User: The target is coenzyme A pyrophosphatase from Intestinibaculum porci.

Target sequence: MKKSVGPSPRMTLNQAIEEVYKGRQGRRIKRESAVLLPLIEEDGSLSLLYEVRSYQLSSQPGEVCFPGGRMEGHESRQETAVRETCEELLIKPEAIEVIGGMDSFELGNGAIVWPYIGKIKGSYSYSQDEVDHLFKVPLTWLCANIPQQYKLTQQTIPDPHFPIERLPGGKDYQWLEKTRDVYMYLFQDEVIWGLTADITHAFIESIKAITF

Starting nanobody: QVQLVESGGGLVQAGDSLRLSCAASGRSISEFSMGWFRQALGKEREFVAVIRGISGRTYYTDSVKGRFTISRDNAKNTVYLQMNSLKPEDTAVYYCARGAIFLGSGLFPPSGYDYWGQGTQVTVSS

Co-folded model of the target and the binder:
């Protein structure tokens, strides 16, 4: 026997395990994003501003969302919300008066979204590359109109070649189903659903609780 | 009980223009999205154009952008498709359709539309 002559292992499996893992703490790998709930005040009335995503985008084309995006570099959550809003609405940071942040929302894939509430002062437009169009929904309408609530069920569909006979129960294996509630607001031509509706609902319920 | 009747189809040469009309009878279409779809021989029905009822915003499949224009006249309860610079690949039966209530952003699949016309043939020869 030798030591590393030819294909001899450099170390034992015990040594390898220690080399790779000793003292190591795993870390949670998550994507974090921030969004801004843009408040628009006109003649004493408040509205929330929504975007419809460009149909040319690879992710969620044509879906209704708030301005926002992934955190970059060493940005804070609030800086991200403001930066993305400025980019998408073509405004300067001075046009945004941030009021505060909401509790975070966790998506099904483990991603975290941090919503912030801010007033937009002055004129705005939008980036044609990212946004198809904008629309506003009056806060009075949102307070008066309870969103529709539905359930969505996720089911596992294994690959046709998955060797199900190797699982307990074989072909009768009971895949876990996941059911979640989904809110939906119907306003004019627009459908607000999913995360955007959930954030809207949480915002509206909080202000209703202290207004009435 | 919306009935949709298309007209204006025909045989034309490449480069020509046609204007399709879709007259609705029975109920008003003024607050609904109205779409044009087409189906070539042996192919699936495909989205061509839509005009949204409330906003009036329009959308087109890429192959017709700049050449086709959808419009509506609510007083006549009619939707139009102006087709310019026609190409042989535009040959199809063209269908007018009315979108479901609260269609939202589901504008492109045929499943978003509850009422359909009988279709009008457009044939573009080279």

Expert: The structures and binding outcomes here are all predictions, with no measurements behind them.

User: The first round is S55A in the binder's CDR2. S55 hydrogen-bonds to target D189 through both backbone and side chain. What happens?

Expert: Predicted affinity is far lower, and no reliable binding pose emerges. Alanine lacks the hydroxyl, so the side-chain bond to that carboxylate is probably an important anchor.

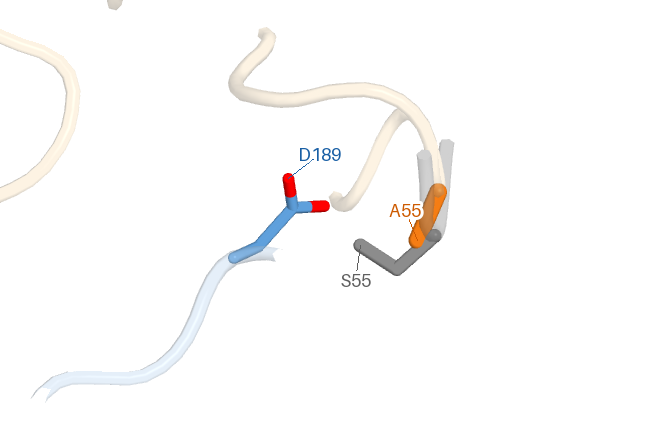
S55A beside target D189, with the old side chain gray, the new one orange and the target blue. Throughout, dashed lines are the polar contacts of just the one model drawn; the text follows the consensus of the predictions, so the two can differ.

User: What about S55D with G104I? Binder S55 bonds to target D189, while G104 in CDR3 has no lasting contact.

Expert: The calculation strongly disfavors the pair and cannot place the binder with confidence. Aspartate would plausibly repel target D189, though the bulk added at 104 may also contribute.

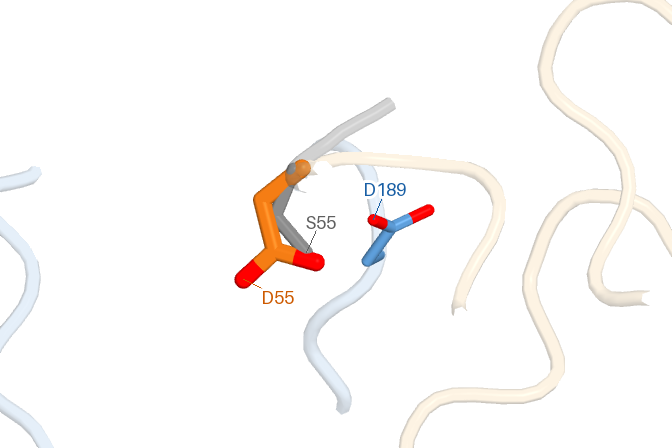
S55D laid onto the parent's pose, near target D189.

User: Next come R52K, I54L and S55A. All three original residues hydrogen-bond to target D189. R52 also forms a salt bridge with it, and I54 rests against target Q188 and D189.

Expert: This is expected to be a much weaker binder. Its placement is uncertain. S55A alone is enough for a large loss, so the two conservative edits cannot be judged.

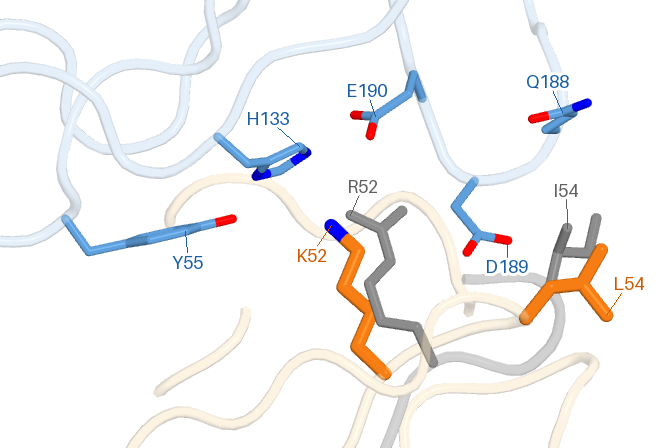
R52K and I54L, with target Y55, H133, Q188, D189 and E190.

User: How do L103V and F108P fare in CDR3? L103 has no regular partner, and F108 lies against target Y55.

Expert: They underperform badly in silico, leaving no dependable pose. Proline removes an aromatic contact and restricts the backbone, either of which could explain the loss, but L103V is not tested separately.

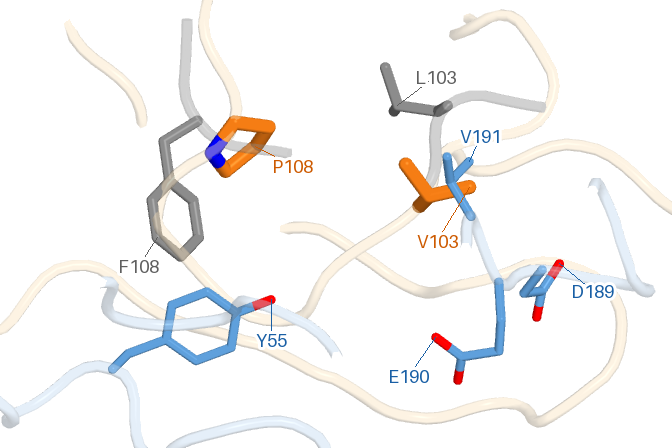
L103V and F108P laid onto the parent's pose, with target Y55, D189, E190 and V191.

User: And Y59F, L103H and S105T? Binder Y59 touches target Y55 and D132 and hydrogen-bonds to the latter. L103 has no stable contact, and S105 grazes target Y55.

Expert: The predicted effect is strongly negative, and the complex is poorly defined. Phenylalanine cannot donate the bond to target D132, which is one possible cause among three simultaneous changes.

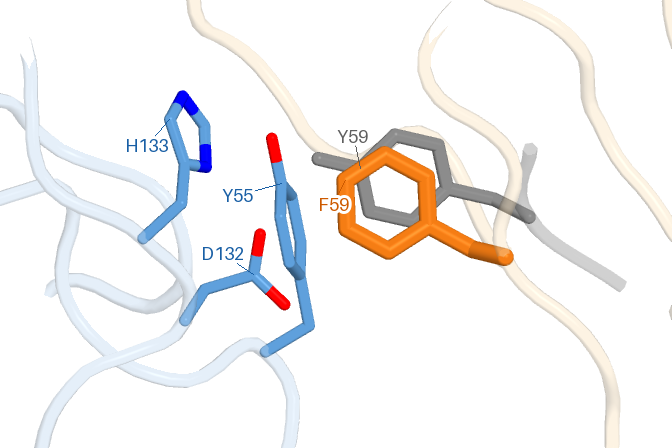
Y59F with target Y55, D132 and H133.

User: What does S105Y do alone, given that the serine only brushes target Y55?

Expert: Predicted affinity is about level, so the starting design remains the parent. The tyrosine reaches target G62 and E63 and hydrogen-bonds to target W193. Why these added contacts bring no gain is unclear.

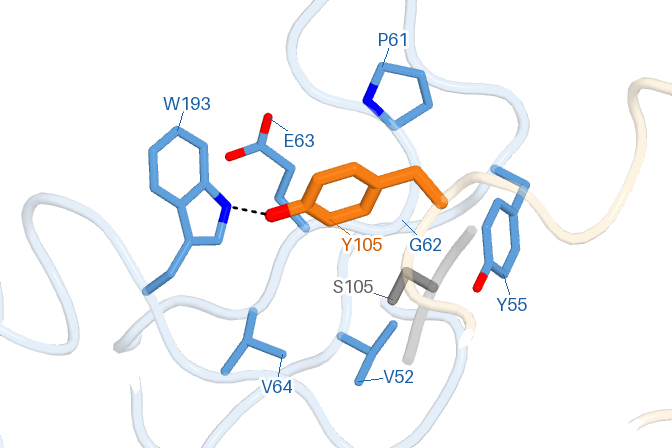
S105Y among target residues including Y55, G62, E63 and W193.

User: This round pairs R57Q with F102Y. Binder R57 leans on target H133, and F102 on target L186.

Expert: The pair is heavily disfavored by the calculation, with no convincing docked arrangement. Glutamine may lose the histidine contact, or a new hydroxyl may sit poorly beside the hydrophobic leucine.

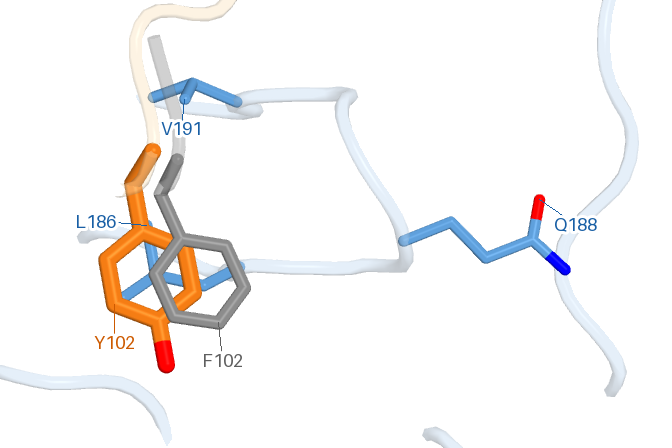
F102Y with target L186, Q188 and V191.

User: What of G53S, S55N and L107T? Binder G53 skims target D189, S55 bonds to it, and L107 lightly touches target Y55.

Expert: Predicted affinity drops sharply, and the binding mode is unresolved. Asparagine can donate hydrogen bonds but may be too long to reproduce serine's geometry. The other edits could share the blame.

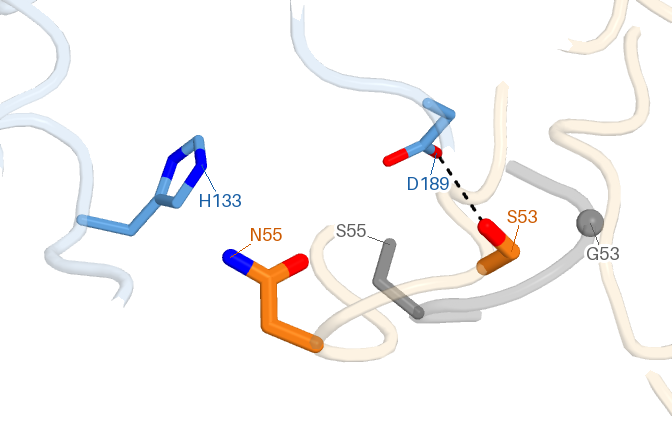
S55N and G53S near target H133 and D189.

User: Next is I101R, at a CDR3 position with no persistent target contact.

Expert: It outperforms the parent in silico and takes its place. R101 has no persistent contact either, and binder R52 loses its salt bridge to target D189, so the contacts don't explain the gain. Longer-range attraction to the acidic target D189 and E190 is one possibility.

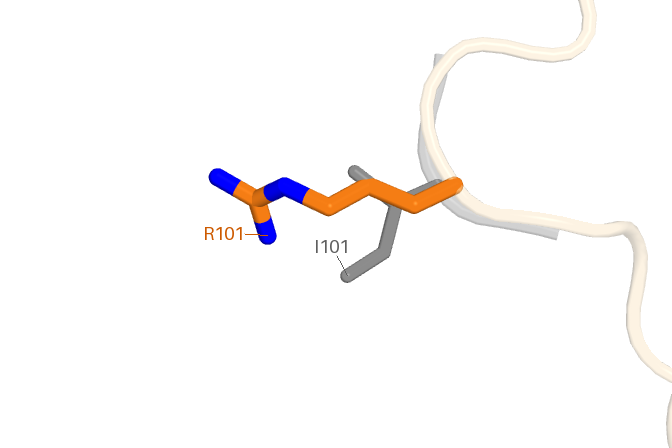
I101R, with no target residue close enough to draw.

User: With R101 carried forward, what about S33A in CDR1? The serine makes no consistent contact.

Expert: The predicted effect is neutral, and the edit is not kept. Alanine also stays clear of the target. The salt bridge from binder R52 to target D189 returns, suggesting that it is not decisive by itself.

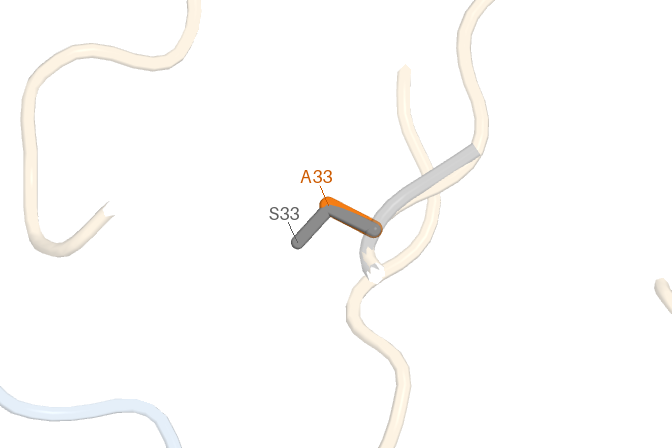
S33A, with no target residue within drawing range.

User: And F102L, where the binder's ring sits against target L186?

Expert: This variant is expected to be a weaker binder. Leucine still touches target L186, but the broader aromatic ring probably covers that hydrophobic patch better.

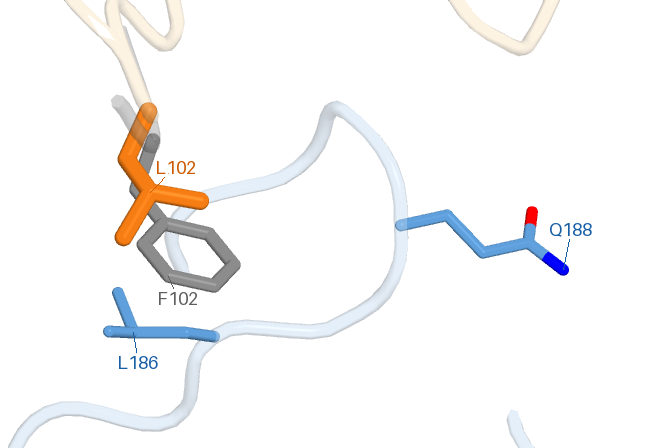
F102L beside target L186 and Q188.

User: How about A100N with P109Y? Neither original CDR3 residue holds a contact with the target.

Expert: The calculation finds little difference, and the parent stays. Neither replacement engages the target, which may be why both are tolerated.

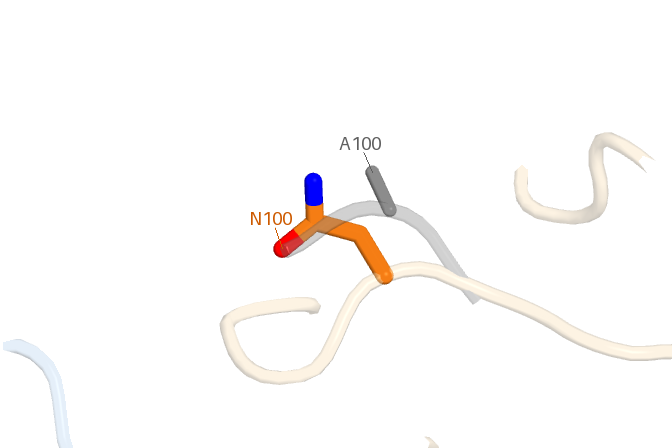
A100N, with no target residue near enough to show.

User: Y59R replaces the binder tyrosine that touches target Y55 and hydrogen-bonds to target D132. What follows?

Expert: Predicted affinity is lower. Arginine keeps contact with target Y55 and forms a salt bridge with target D132. A rigid ring tipped with a hydroxyl seems to fit better than a flexible, charged chain that is costly to strip of water.

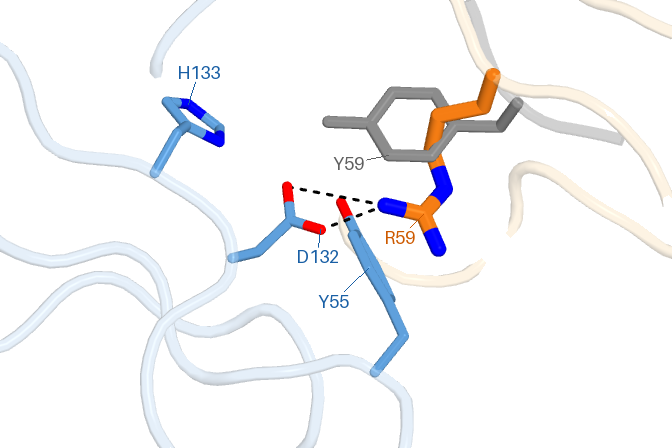
Y59R with target Y55, D132 and H133.

User: What about S55R, replacing the binder serine that bonds to target D189?

Expert: It underperforms by a wide margin in silico, with no trustworthy pose despite the complementary charge. Together with the alanine, aspartate and asparagine variants, this suggests the position needs a small, precisely placed hydrogen-bond donor.

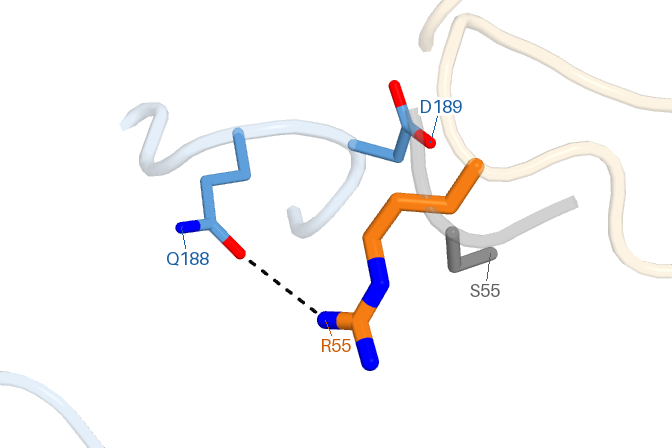
S55R near target Q188 and D189.

User: Now G53N, I54T and S105L. Binder G53 grazes target D189, while I54 touches target Q188 and D189 and bonds to D189 through its backbone. In this parent, S105 lies against target Y55 and hydrogen-bonds to it and to the backbone of target G62.

Expert: The predicted effect is large and negative, and no pose is well supported. Replacing glycine may distort CDR2, threonine offers less nonpolar surface, and leucine lacks serine's hydroxyl. These possibilities cannot be separated here.

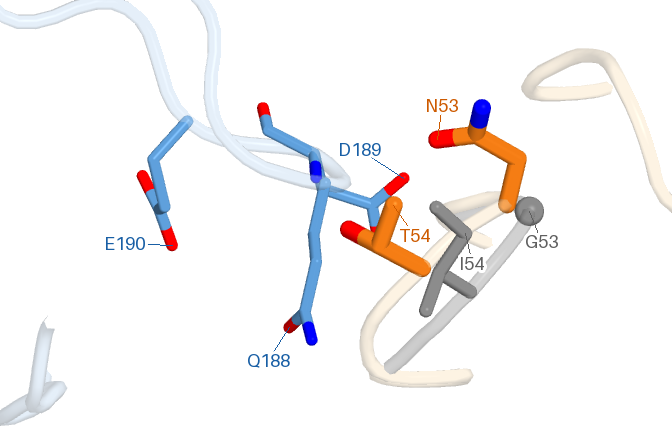
I54T and G53N laid onto the parent's pose, with target Q188, D189 and E190.

User: What happens with I54Y, P109I and G112A? Binder I54 sits on target Q188 and D189, while P109 and G112 have no regular partners.

Expert: The set is favored by the calculation and becomes the parent. Y54 keeps the backbone bond to target D189 and adds a hydrogen bond to target Q188 while resting against it. Binder R101 gains a salt bridge to target D189, and F102 now touches target Q188. Tyrosine is a plausible contributor, but the other edits may help by reshaping CDR3.

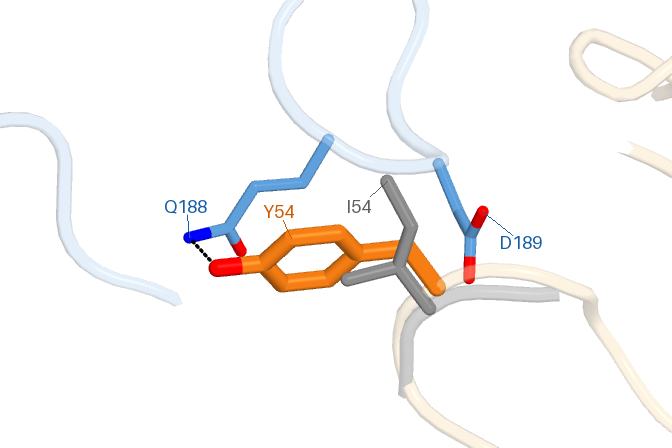
I54Y with target Q188 and D189.

User: And A100D with S105M? Binder A100 has no lasting contact, and S105 now only brushes target Y55 and P61.

Expert: Predicted affinity is higher, and both edits are kept. M105 settles against target Y55 and P61, while D100 has no steady partner. The R101 salt bridge to target D189 and the F102 contact with target Q188 disappear. Flexible, nonpolar methionine probably suits the two target rings, though an indirect effect of D100 is possible.

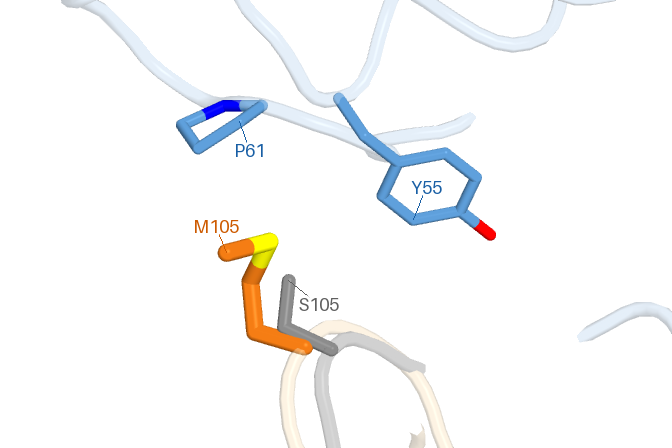
S105M with target Y55 and P61.

User: Which design is best overall?

Expert: The one carrying I54Y, A100D, I101R, S105M, P109I and G112A. It has a confidently modelled interface and is expected to be a far stronger binder than the start.

Final sequence: QVQLVESGGGLVQAGDSLRLSCAASGRSISEFSMGWFRQALGKEREFVAVIRGYSGRTYYTDSVKGRFTISRDNAKNTVYLQMNSLKPEDTAVYYCARGDRFLGMGLFIPSAYDYWGQGTQVTVSS

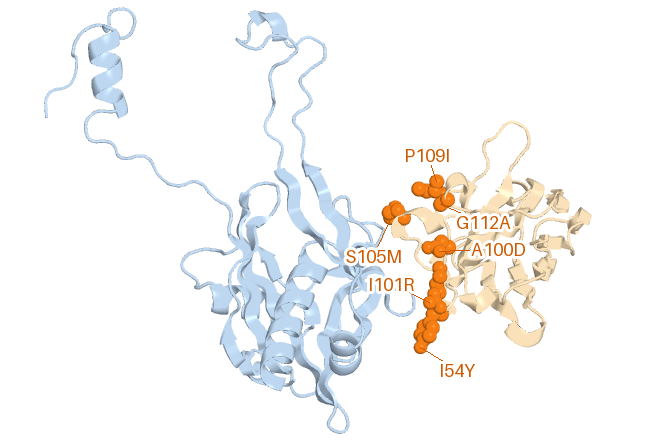
The final complex, with the target pale blue, the binder pale orange and the side chains that differ from the start as orange spheres.

User: What does this target want from a binder?

Expert: The predictions favor a precise CDR2 grip on the target's Q188 and D189 loop. Binder R52 bonds to the D189 backbone, Y54 to both residues, and the small hydroxyl of S55 to the D189 side chain. Binder R101, beneficial as a single edit, ends up bonding to the target Q188 backbone. Nearby, binder R57 rests on target H133, and Y59 offers a ring to target Y55 and a hydroxyl to target D132.

From CDR3 they also favor nonpolar packing: aromatic F102 against target L186, D189 and V191, M105 against target Y55 and P61, and F108 against target Y55. Binder positions 33, 100 and 109 appear tolerant.

They disfavor replacing binder S55, shrinking F102 to leucine, or trading Y59 for arginine merely to pair charges. Changes at binder G53 and proline at 108 also look risky, though they appear only alongside other edits. Extra contacts or salt bridges alone do not guarantee higher predicted affinity.